Designing an antibody against a DUF1904 domain protein

The target is a DUF1904 domain-containing protein from an unclassified Catenovulum.

Target sequence: MPHLRLYAVSEAVAETLSETLLPELAQLTQSPLEDYNIQLIQSQFYQAGQKSQGNPQVEVLWFERALHIQNKCAKAITNALLPYYENTDIQVAFTVIGHKQYYINGEHF

Starting antibody Fv, with heavy chain (HC) and light chain (LC) each numbered sequentially: VH: EVQLQQSGAELVRPGASVKLSCTASGFTFTDYPMHWVKQRPEQGLEWIGRIYPKLGTTRYAPKFQDKATITADTSSNTAYLQLSSLTSEDTAVYYCTRGGPPNLLSLGYWGQGTTLTVSS VL: DIQMTQTTSSLSASLGDRVTISCRASQDIGGGLNWYQQKPDGTVKLLIYYANKLQSGVPSRFSGSGSGTDYSLTISNLEQEDIATYFCQQDDKFPFTFGGGTKLEIK

Structure prediction before any mutation:
């Protein structure tokens, strides 16, 4: 953990970000790179009764960080997606998980 | 100015190996992926693979997984394509390309190409 | 692998014409479609990226369109320098794959 869930992003972009964005985030949070992964979520969007393409969306599931670190991560994520999705609103949300709510092989942190 | 200068034409025998080079200038080499593309007149363009020089990570098309090895030397700003166990099927023009701008996936800049001829 | 098909392998047109070159993907590629020009001397340039974005330095008579599986390159007001082979390529999913090319000749 952290887990980055990507919506409305191509497979090639997701793979590229795993090699470019994840190292930057690991450095910003001073965390091991191997703690980071990308989960590409296939999804369909709807708006006003119609199918829509949706905007690129990133949900970061992580242990809480100081707000200034979170802001740097949000900016890094946004800047990494902009070259691929120039005319869209890039959305980033953080979901904080407590240590006692995250289990690996049946053990929490 | 972005420039990709490829090594000269090669004439090699079947069964040999060859290493083609692509020297980059005019940009920060480690910030961009370097790709290789094969062209035969009747087969069109085929993407071989790419390397991200900063991490040294590679991705290959399945067809080339056991044929090609892509490396990079960040001290000389040079990407390499090594082709092994050469056959007549490897006779082609090989292009190096740099990903981006505007994004890292489009092949924005191309070298002049290197002609490889595999002949008995 | 995603197959890219350009059904027209060769196309003849006159100077000043408007020409449309088609490209079809074997699955939805979400606009991850690029167009390249290869001149007779082998020189290759990126023309269009992300289906319809014009690369810097490319004349505005080139335009791209399409979505899903069906894409087109349009050249308006055809010029002598446009003699080339045009390739589409998808970058939605690795491995990248190219169409077979459309050779444009001027009558």
């Amino acid at each position: 953990m952290p887990h980055l869930r990507l919506y409305a992003v191509s497979e090639a972009v997701a793979e590229t970000l795993s090699e470019t964005l994840l190292p930057e985030l690991a450095q910003l949070t001073q965390s091991p790179l191997e703690d980071y992964n990308i989960q590409l979520i296939q999804s369909q969007f709807y708006q006003a009764g119609q199918k829509s393409q949706g905007n690129p969306q990133v949900e970061v599931l992580w242990f809480e960080r100081a707000l200034h670190i979170q802001n740097k991560c949000a900016k890094a994520i946004t800047n990494a997606l902009l070259p691929y999705y120039e005319n869209t609103d890039i959305q980033v949300a953080f979901t904080v998980i407590g240590h006692k709510q995250y289990y690996i092989n049946g053990e929490h942190f | 100015e972005v420039q990709l200068q490829q090594s000269g034409a090669e004439l090699v025998r079947p069964g040999a190996s060859v290493k083609l080079s692509c020297t980059a200038s005019g940009f920060t080499f480690t910030d961009y992926p370097m790709h290789w593309v094969k062209q035969r007149p009747e087969q069109g363009l085929e993407w071989i693979g790419r390397i991200y020089p900063k991490l040294g990570t590679t991705r290959y098309a399945p067809k080339f997984q056991d044929k090609a090895t892509i490396t990079a030397d960040t001290s000389s700003n040079t990407a390499y394509l090594q082709l092994s166990s050469l056959t007549s099927e490897d006779t082609a023009v090989y292009y190096c390309t740099r990903g981006g701008p505007p994004n890292l996936l489009s092949l924005g800049y191309w070298g002049q190409g290197t002609t490889l001829t595999v002949s008995s | 692998d995603i197959q890219m098909t350009q059904t027209t392998s060769s196309l003849s047109a006159s100077l000043g014409d408007r020409v449309t070159i088609s490209c079809r993907a074997s699955q939805d590629i979400g606009g991850g479609l690029n167009w390249y020009q290869q001149k007779p001397d082998g020189t290759v340039k990126l023309l269009i990226y992300y289906a319809n974005k014009l690369q810097s330095g490319v004349p505005s008579r080139f335009s791209g369109s399409g979505s899903g599986t069906d894409y087109s390159l349009t050249i308006s007001n055809l010029e002598q320098e446009d003699i080339a082979t045009y390739f589409c390529q998808q970058d939605d999913k690795f491995p990248f794959t190219f169409g077979g090319g459309t050779k444009l000749e001027i009558k």

Every structure and every effect on binding described here comes from computation, with no experiment behind it.

The first candidate changes HC Leu104 to Gly in CDR-H3 and LC Gly32 to Phe in CDR-L1. The leucine only grazes target Thr16 and Tyr84, and the glycine has no lasting contact. Together, the substitutions are predicted to weaken binding. HC Gly104 makes a backbone hydrogen bond with target Tyr84, and LC Phe32 rests against target Val9, Ser10 and Tyr85, but the antibody shifts. HC Pro101 and Pro102 gain contacts, while HC Tyr52 and Leu55 stop packing against target Glu19 and HC Asn103 leaves target Pro83. The shift may cost more than the new contacts supply, and the starting design stays.

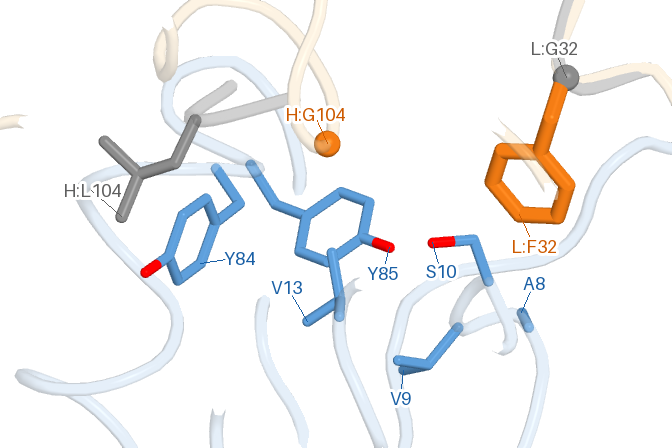
HC Leu104 to Gly and LC Gly32 to Phe near target Val9, Ser10, Tyr84 and Tyr85, with the old binder laid onto the new pose, old side chains in gray, new ones in orange and target residues in blue. The close-ups each come from a single predicted structure, whose polar contacts are dashed; only those that persist from model to model count as bonds in the text.

Next comes HC Pro33 to Phe, at a CDR-H1 position that makes no consistent contact with the target. This is predicted to boost binding greatly. The new ring lies against Thr16, Glu19 and Thr20 on a target helix, and HC Arg50 gains a hydrogen bond to Thr16. Even polar residues offer nonpolar surface, such as threonine's methyl group and glutamate's carbon stem, and phenylalanine probably covers surface that proline cannot reach. This becomes the best design so far, and Phe33 is carried forward.

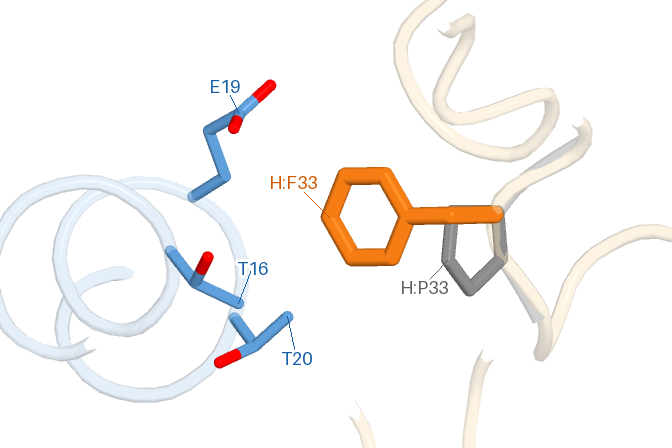
HC Pro33 to Phe beside target Thr16, Glu19 and Thr20.

Building on it, a candidate pairs HC Pro102 to Ser in CDR-H3 with LC Phe96 to Ala in CDR-L3. The proline just brushes target Pro83, and the phenylalanine does the same to target Ala12. The pair is expected to hurt binding badly. No reliable pose emerges, so there are no new contacts to read. Proline restrains a loop and a large ring can brace its neighbors, so either might matter for shape. Both are retained.

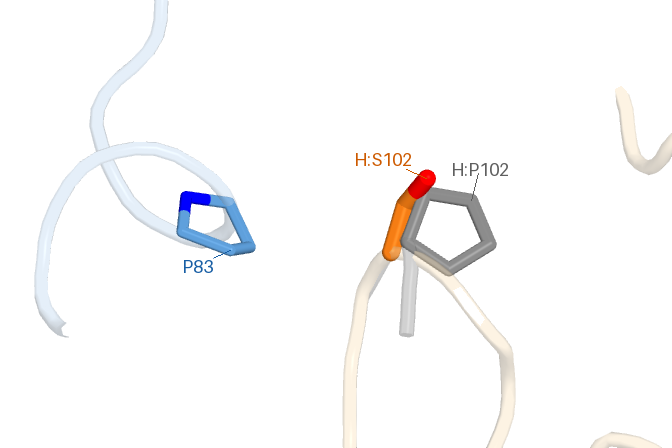
HC Pro102 to Ser near target Pro83.

Another candidate changes only HC Pro102 to Glu, again replacing that light touch on target Pro83. Binding is predicted to weaken sharply. The new carboxylate sits close to target Glu86, while HC Phe33 loses contact with target Glu19 and HC Arg50 loses its bond to target Thr16. Repulsion between the acids is a likely cause, perhaps compounded by a looser loop. The proline stays.

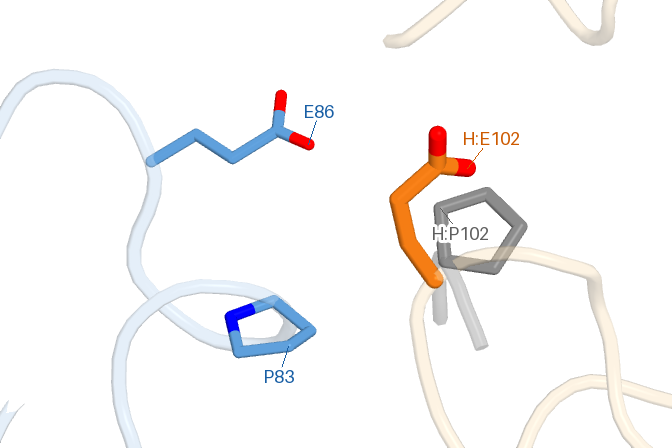
HC Pro102 to Glu with target Pro83 and Glu86.

The next candidate combines LC Tyr49 to Gly with LC Phe94 to Asp. The tyrosine, a framework residue, hydrogen bonds to target Glu86, and the phenylalanine in CDR-L3 leans on target Ala12 and Glu15. These substitutions are predicted to diminish binding severely, and the complex cannot be modelled with confidence. Aspartate would put a negative charge near Glu15 and glycine would remove a whole ring, but their effects cannot be separated. Neither is adopted.

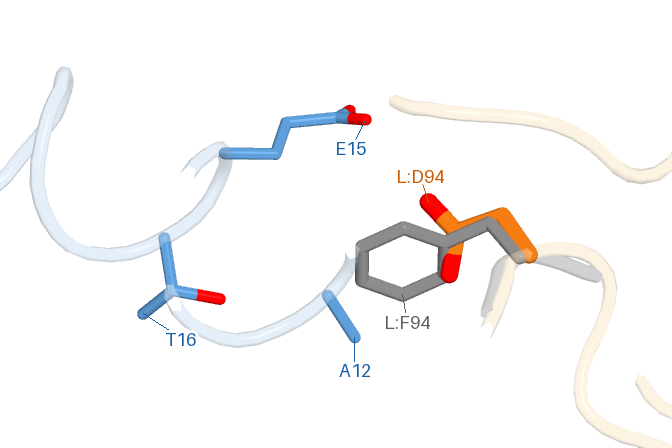
LC Phe94 to Asp near target Ala12, Glu15 and Thr16, with the variant laid onto the earlier design's pose.

In CDR-H2, HC Arg50 to Asn replaces a residue that forms a salt bridge with target Glu19 and a hydrogen bond with target Thr16. A large loss of binding is predicted. Shorter and uncharged, asparagine keeps no stable hold on the target. HC Arg59 picks up a salt bridge to Glu19, but HC Tyr52 and Thr57 lose their contacts with it. Arg50 seems to organize the group around this glutamate, and it remains in place.

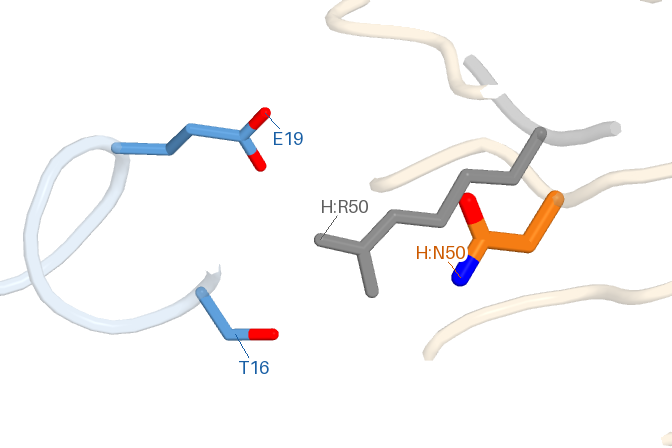
HC Arg50 to Asn beside target Thr16 and Glu19.

HC Leu104 to Gly now returns, this time with LC Gly31 to Lys in CDR-L1. In the best design so far, the leucine rests on target Tyr84 and the glycine has no regular contact. The combination is predicted to strengthen binding. HC Gly104 forms a backbone hydrogen bond with target Pro83, and HC Pro101 settles against Pro83 and Tyr84. Losing the side chain may let CDR-H3 approach more closely. LC Lys31 finds no steady partner, though its charge could suit this acidic surface from a distance. Neither substitution can claim the gain alone, and both enter the new best design so far.

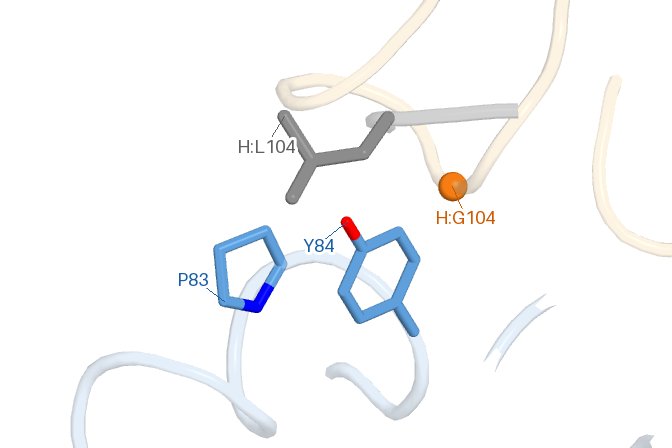
HC Leu104 to Gly near target Pro83 and Tyr84, with the old binder laid onto the new pose.

From there, a candidate makes HC Leu105 to Asp and LC Lys93 to Arg. The leucine, in CDR-H3, nestles among target Ala12, Val13, Thr16 and Tyr84, while the lysine, in CDR-L3, lies along target Glu11. This is expected to hurt binding a great deal. Asp105 hydrogen bonds to Thr16 and still meets Tyr84, but gives up Ala12 and Val13, and HC Pro101 also comes off Tyr84. Arg93 keeps the Glu11 contact. A charge in a largely nonpolar patch is the more plausible culprit, although it is not tested alone. Both substitutions are dropped.

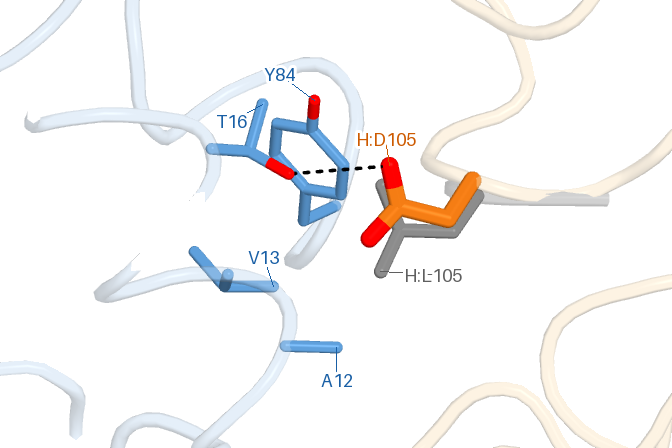
HC Leu105 to Asp among target Ala12, Val13, Thr16 and Tyr84.

HC Phe33 to Gly removes the ring that covers target Thr16, Glu19 and Thr20. Binding is predicted to diminish steeply. Glycine makes no persistent contact, and hydrogen bonds disappear from HC Arg50 to target Thr16, HC Gly104 to target Pro83 and LC Tyr49 to target Glu86. The ring appears to steady the interface well beyond its own patch, and it is kept.

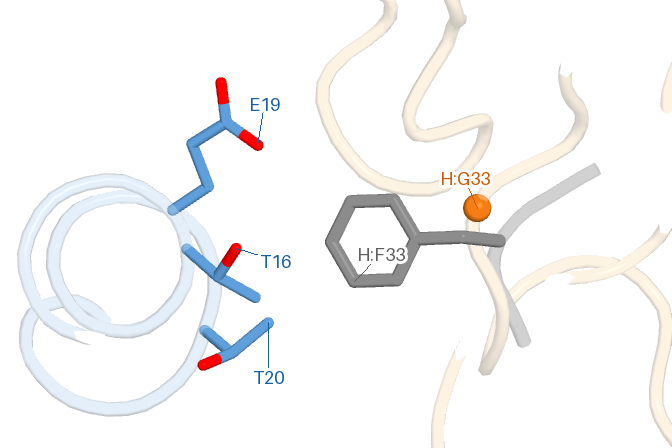
HC Phe33 to Gly beside target Thr16, Glu19 and Thr20.

The following candidate changes LC Lys93 to Asn, at the position lying against target Glu11. The substitution is expected to hurt binding. Asparagine still touches Glu11, but the hydrogen bond from LC Tyr49 to target Glu86 is lost. Lysine forms a salt bridge with Glu11 in the starting model, so its positive charge may be useful even where that bridge is not seen. Lysine stays.

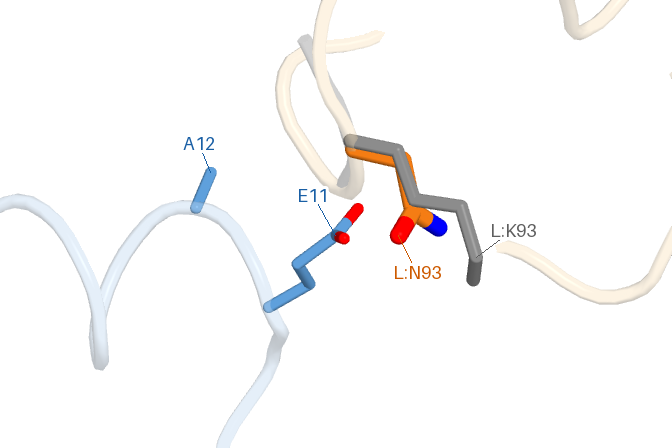
LC Lys93 to Asn near target Glu11 and Ala12.

HC Gly104 to Val adds a branched side chain where the backbone hydrogen bonds to target Pro83. Weaker binding is predicted. Valine touches Pro83 without that bond, and HC Asn103 gains contacts with target Leu17, Thr20 and Ala80. Meanwhile, HC Pro101 lifts off target Pro83 and Tyr84, and LC Tyr49 loses its hydrogen bond. The added bulk probably rearranges the loop into a poorer fit, so glycine is retained.

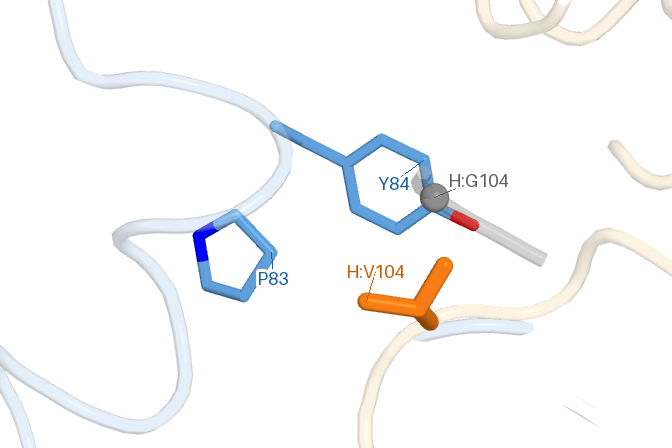
HC Gly104 to Val with target Pro83 and Tyr84.

Another pairing is HC Phe33 to Asn with HC Gly104 to Pro, altering both the ring on target Thr16, Glu19 and Thr20 and the backbone link to target Pro83. It is predicted to weaken binding greatly. Asn33 has no sustained contact, and HC Arg50 loses its bond to Thr16. Pro104, which has no backbone NH to donate, sits against target Pro83 and Tyr84 in place of HC Pro101. Both changes echo earlier losses and may contribute, and neither is kept.

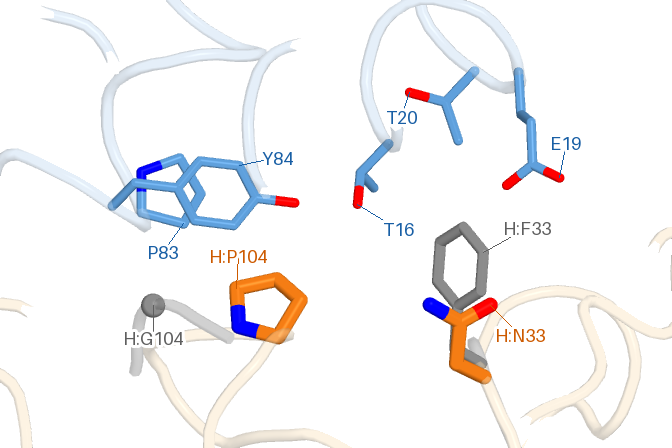
HC Phe33 to Asn and HC Gly104 to Pro with target Thr16, Glu19, Thr20, Pro83 and Tyr84.

LC Phe96 to Ile swaps out the ring that only skims target Ala12. This is predicted to diminish binding. Isoleucine makes no dependable contact, but losing so faint a touch hardly explains the result. The ring may support the surrounding loops, which would also fit the earlier candidate containing alanine here. Phenylalanine remains.

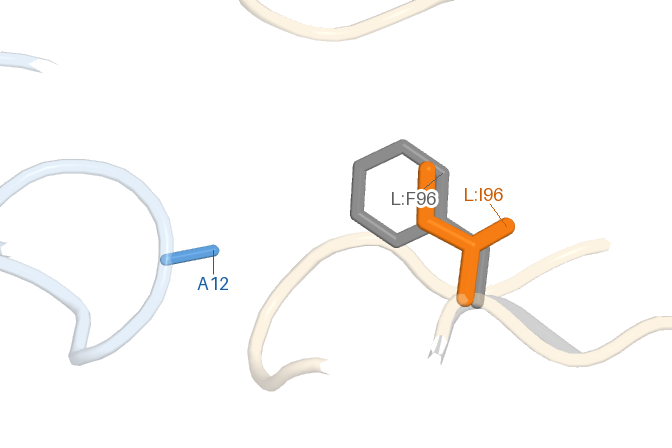
LC Phe96 to Ile near target Ala12.

LC Tyr49 to His replaces a residue that both lies against target Glu86 and hydrogen bonds to it. Binding is expected to stay about the same. Histidine makes only glancing contact with Glu86, which suggests that the hydrogen bond is worth little and that its loss in earlier candidates was not the main problem. With no clear gain, tyrosine stays.

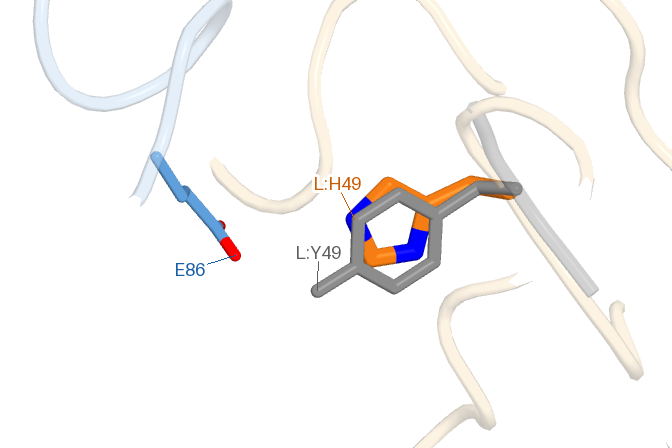
LC Tyr49 to His beside target Glu86.

A further candidate joins HC Phe33 to Arg with LC Asp92 to Arg. The phenylalanine covers target Thr16, Glu19 and Thr20, and the aspartate, in CDR-L3, shares a backbone hydrogen bond with target Ala12. The two together are expected to hurt binding. Arg33 forms a salt bridge with Glu19 and bonds to the backbone of Thr16, while HC Arg50 loses its own bond to Thr16. Arg92 touches target Ser10 and makes backbone bonds with Glu11 and Ala12. The added polar contacts may not repay the loss of the ring, though neither arginine is tested alone. Both are left out.

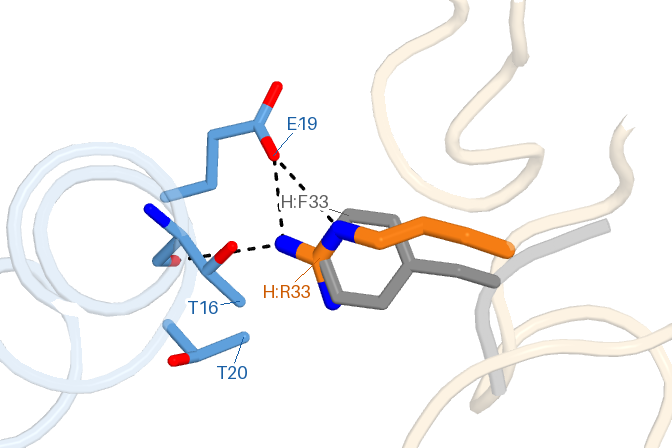
HC Phe33 to Arg beside target Thr16, Glu19 and Thr20.

The best design overall carries HC Pro33 to Phe, HC Leu104 to Gly and LC Gly31 to Lys. It is predicted to bind far more strongly than the starting antibody, with a confidently modelled interface.

Final sequence: VH: EVQLQQSGAELVRPGASVKLSCTASGFTFTDYFMHWVKQRPEQGLEWIGRIYPKLGTTRYAPKFQDKATITADTSSNTAYLQLSSLTSEDTAVYYCTRGGPPNGLSLGYWGQGTTLTVSS VL: DIQMTQTTSSLSASLGDRVTISCRASQDIGKGLNWYQQKPDGTVKLLIYYANKLQSGVPSRFSGSGSGTDYSLTISNLEQEDIATYFCQQDDKFPFTFGGGTKLEIK

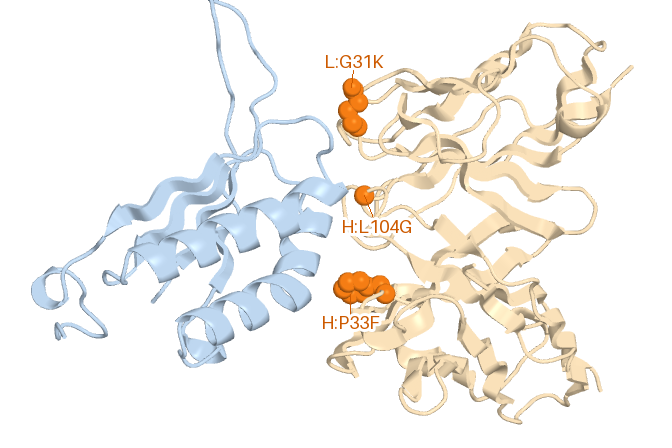
The whole final complex, with the target in pale blue, the antibody in pale orange and side chains that differ from the start as orange spheres.

Against this target, the predictions favor nonpolar packing along the helix from Glu11 to Thr20, with positive charges placed at its glutamates. The clearest preferences are an aromatic ring at HC 33, over target Thr16, Glu19 and Thr20, and arginine at HC 50, reaching Glu19 and Thr16. Lysine at LC 93 is preferred to asparagine beside target Glu11. HC Arg59 pairs with target Glu15, and HC Leu105 and LC Phe94 cover the patch around target Ala12, though none of these is varied alone.

Near target Pro83 and Tyr84, the predictions favor a close-fitting CDR-H3, with proline at HC 102 and glycine at HC 104. LC 96 does best as phenylalanine despite its scant contact, while LC 49 accepts tyrosine or histidine. The changes to avoid are shrinking HC 33 or HC 50, adding bulk at HC 104, and placing acids near the target's glutamates or, probably, on its nonpolar patch. New contacts are no guarantee of better predicted binding when they displace those already there.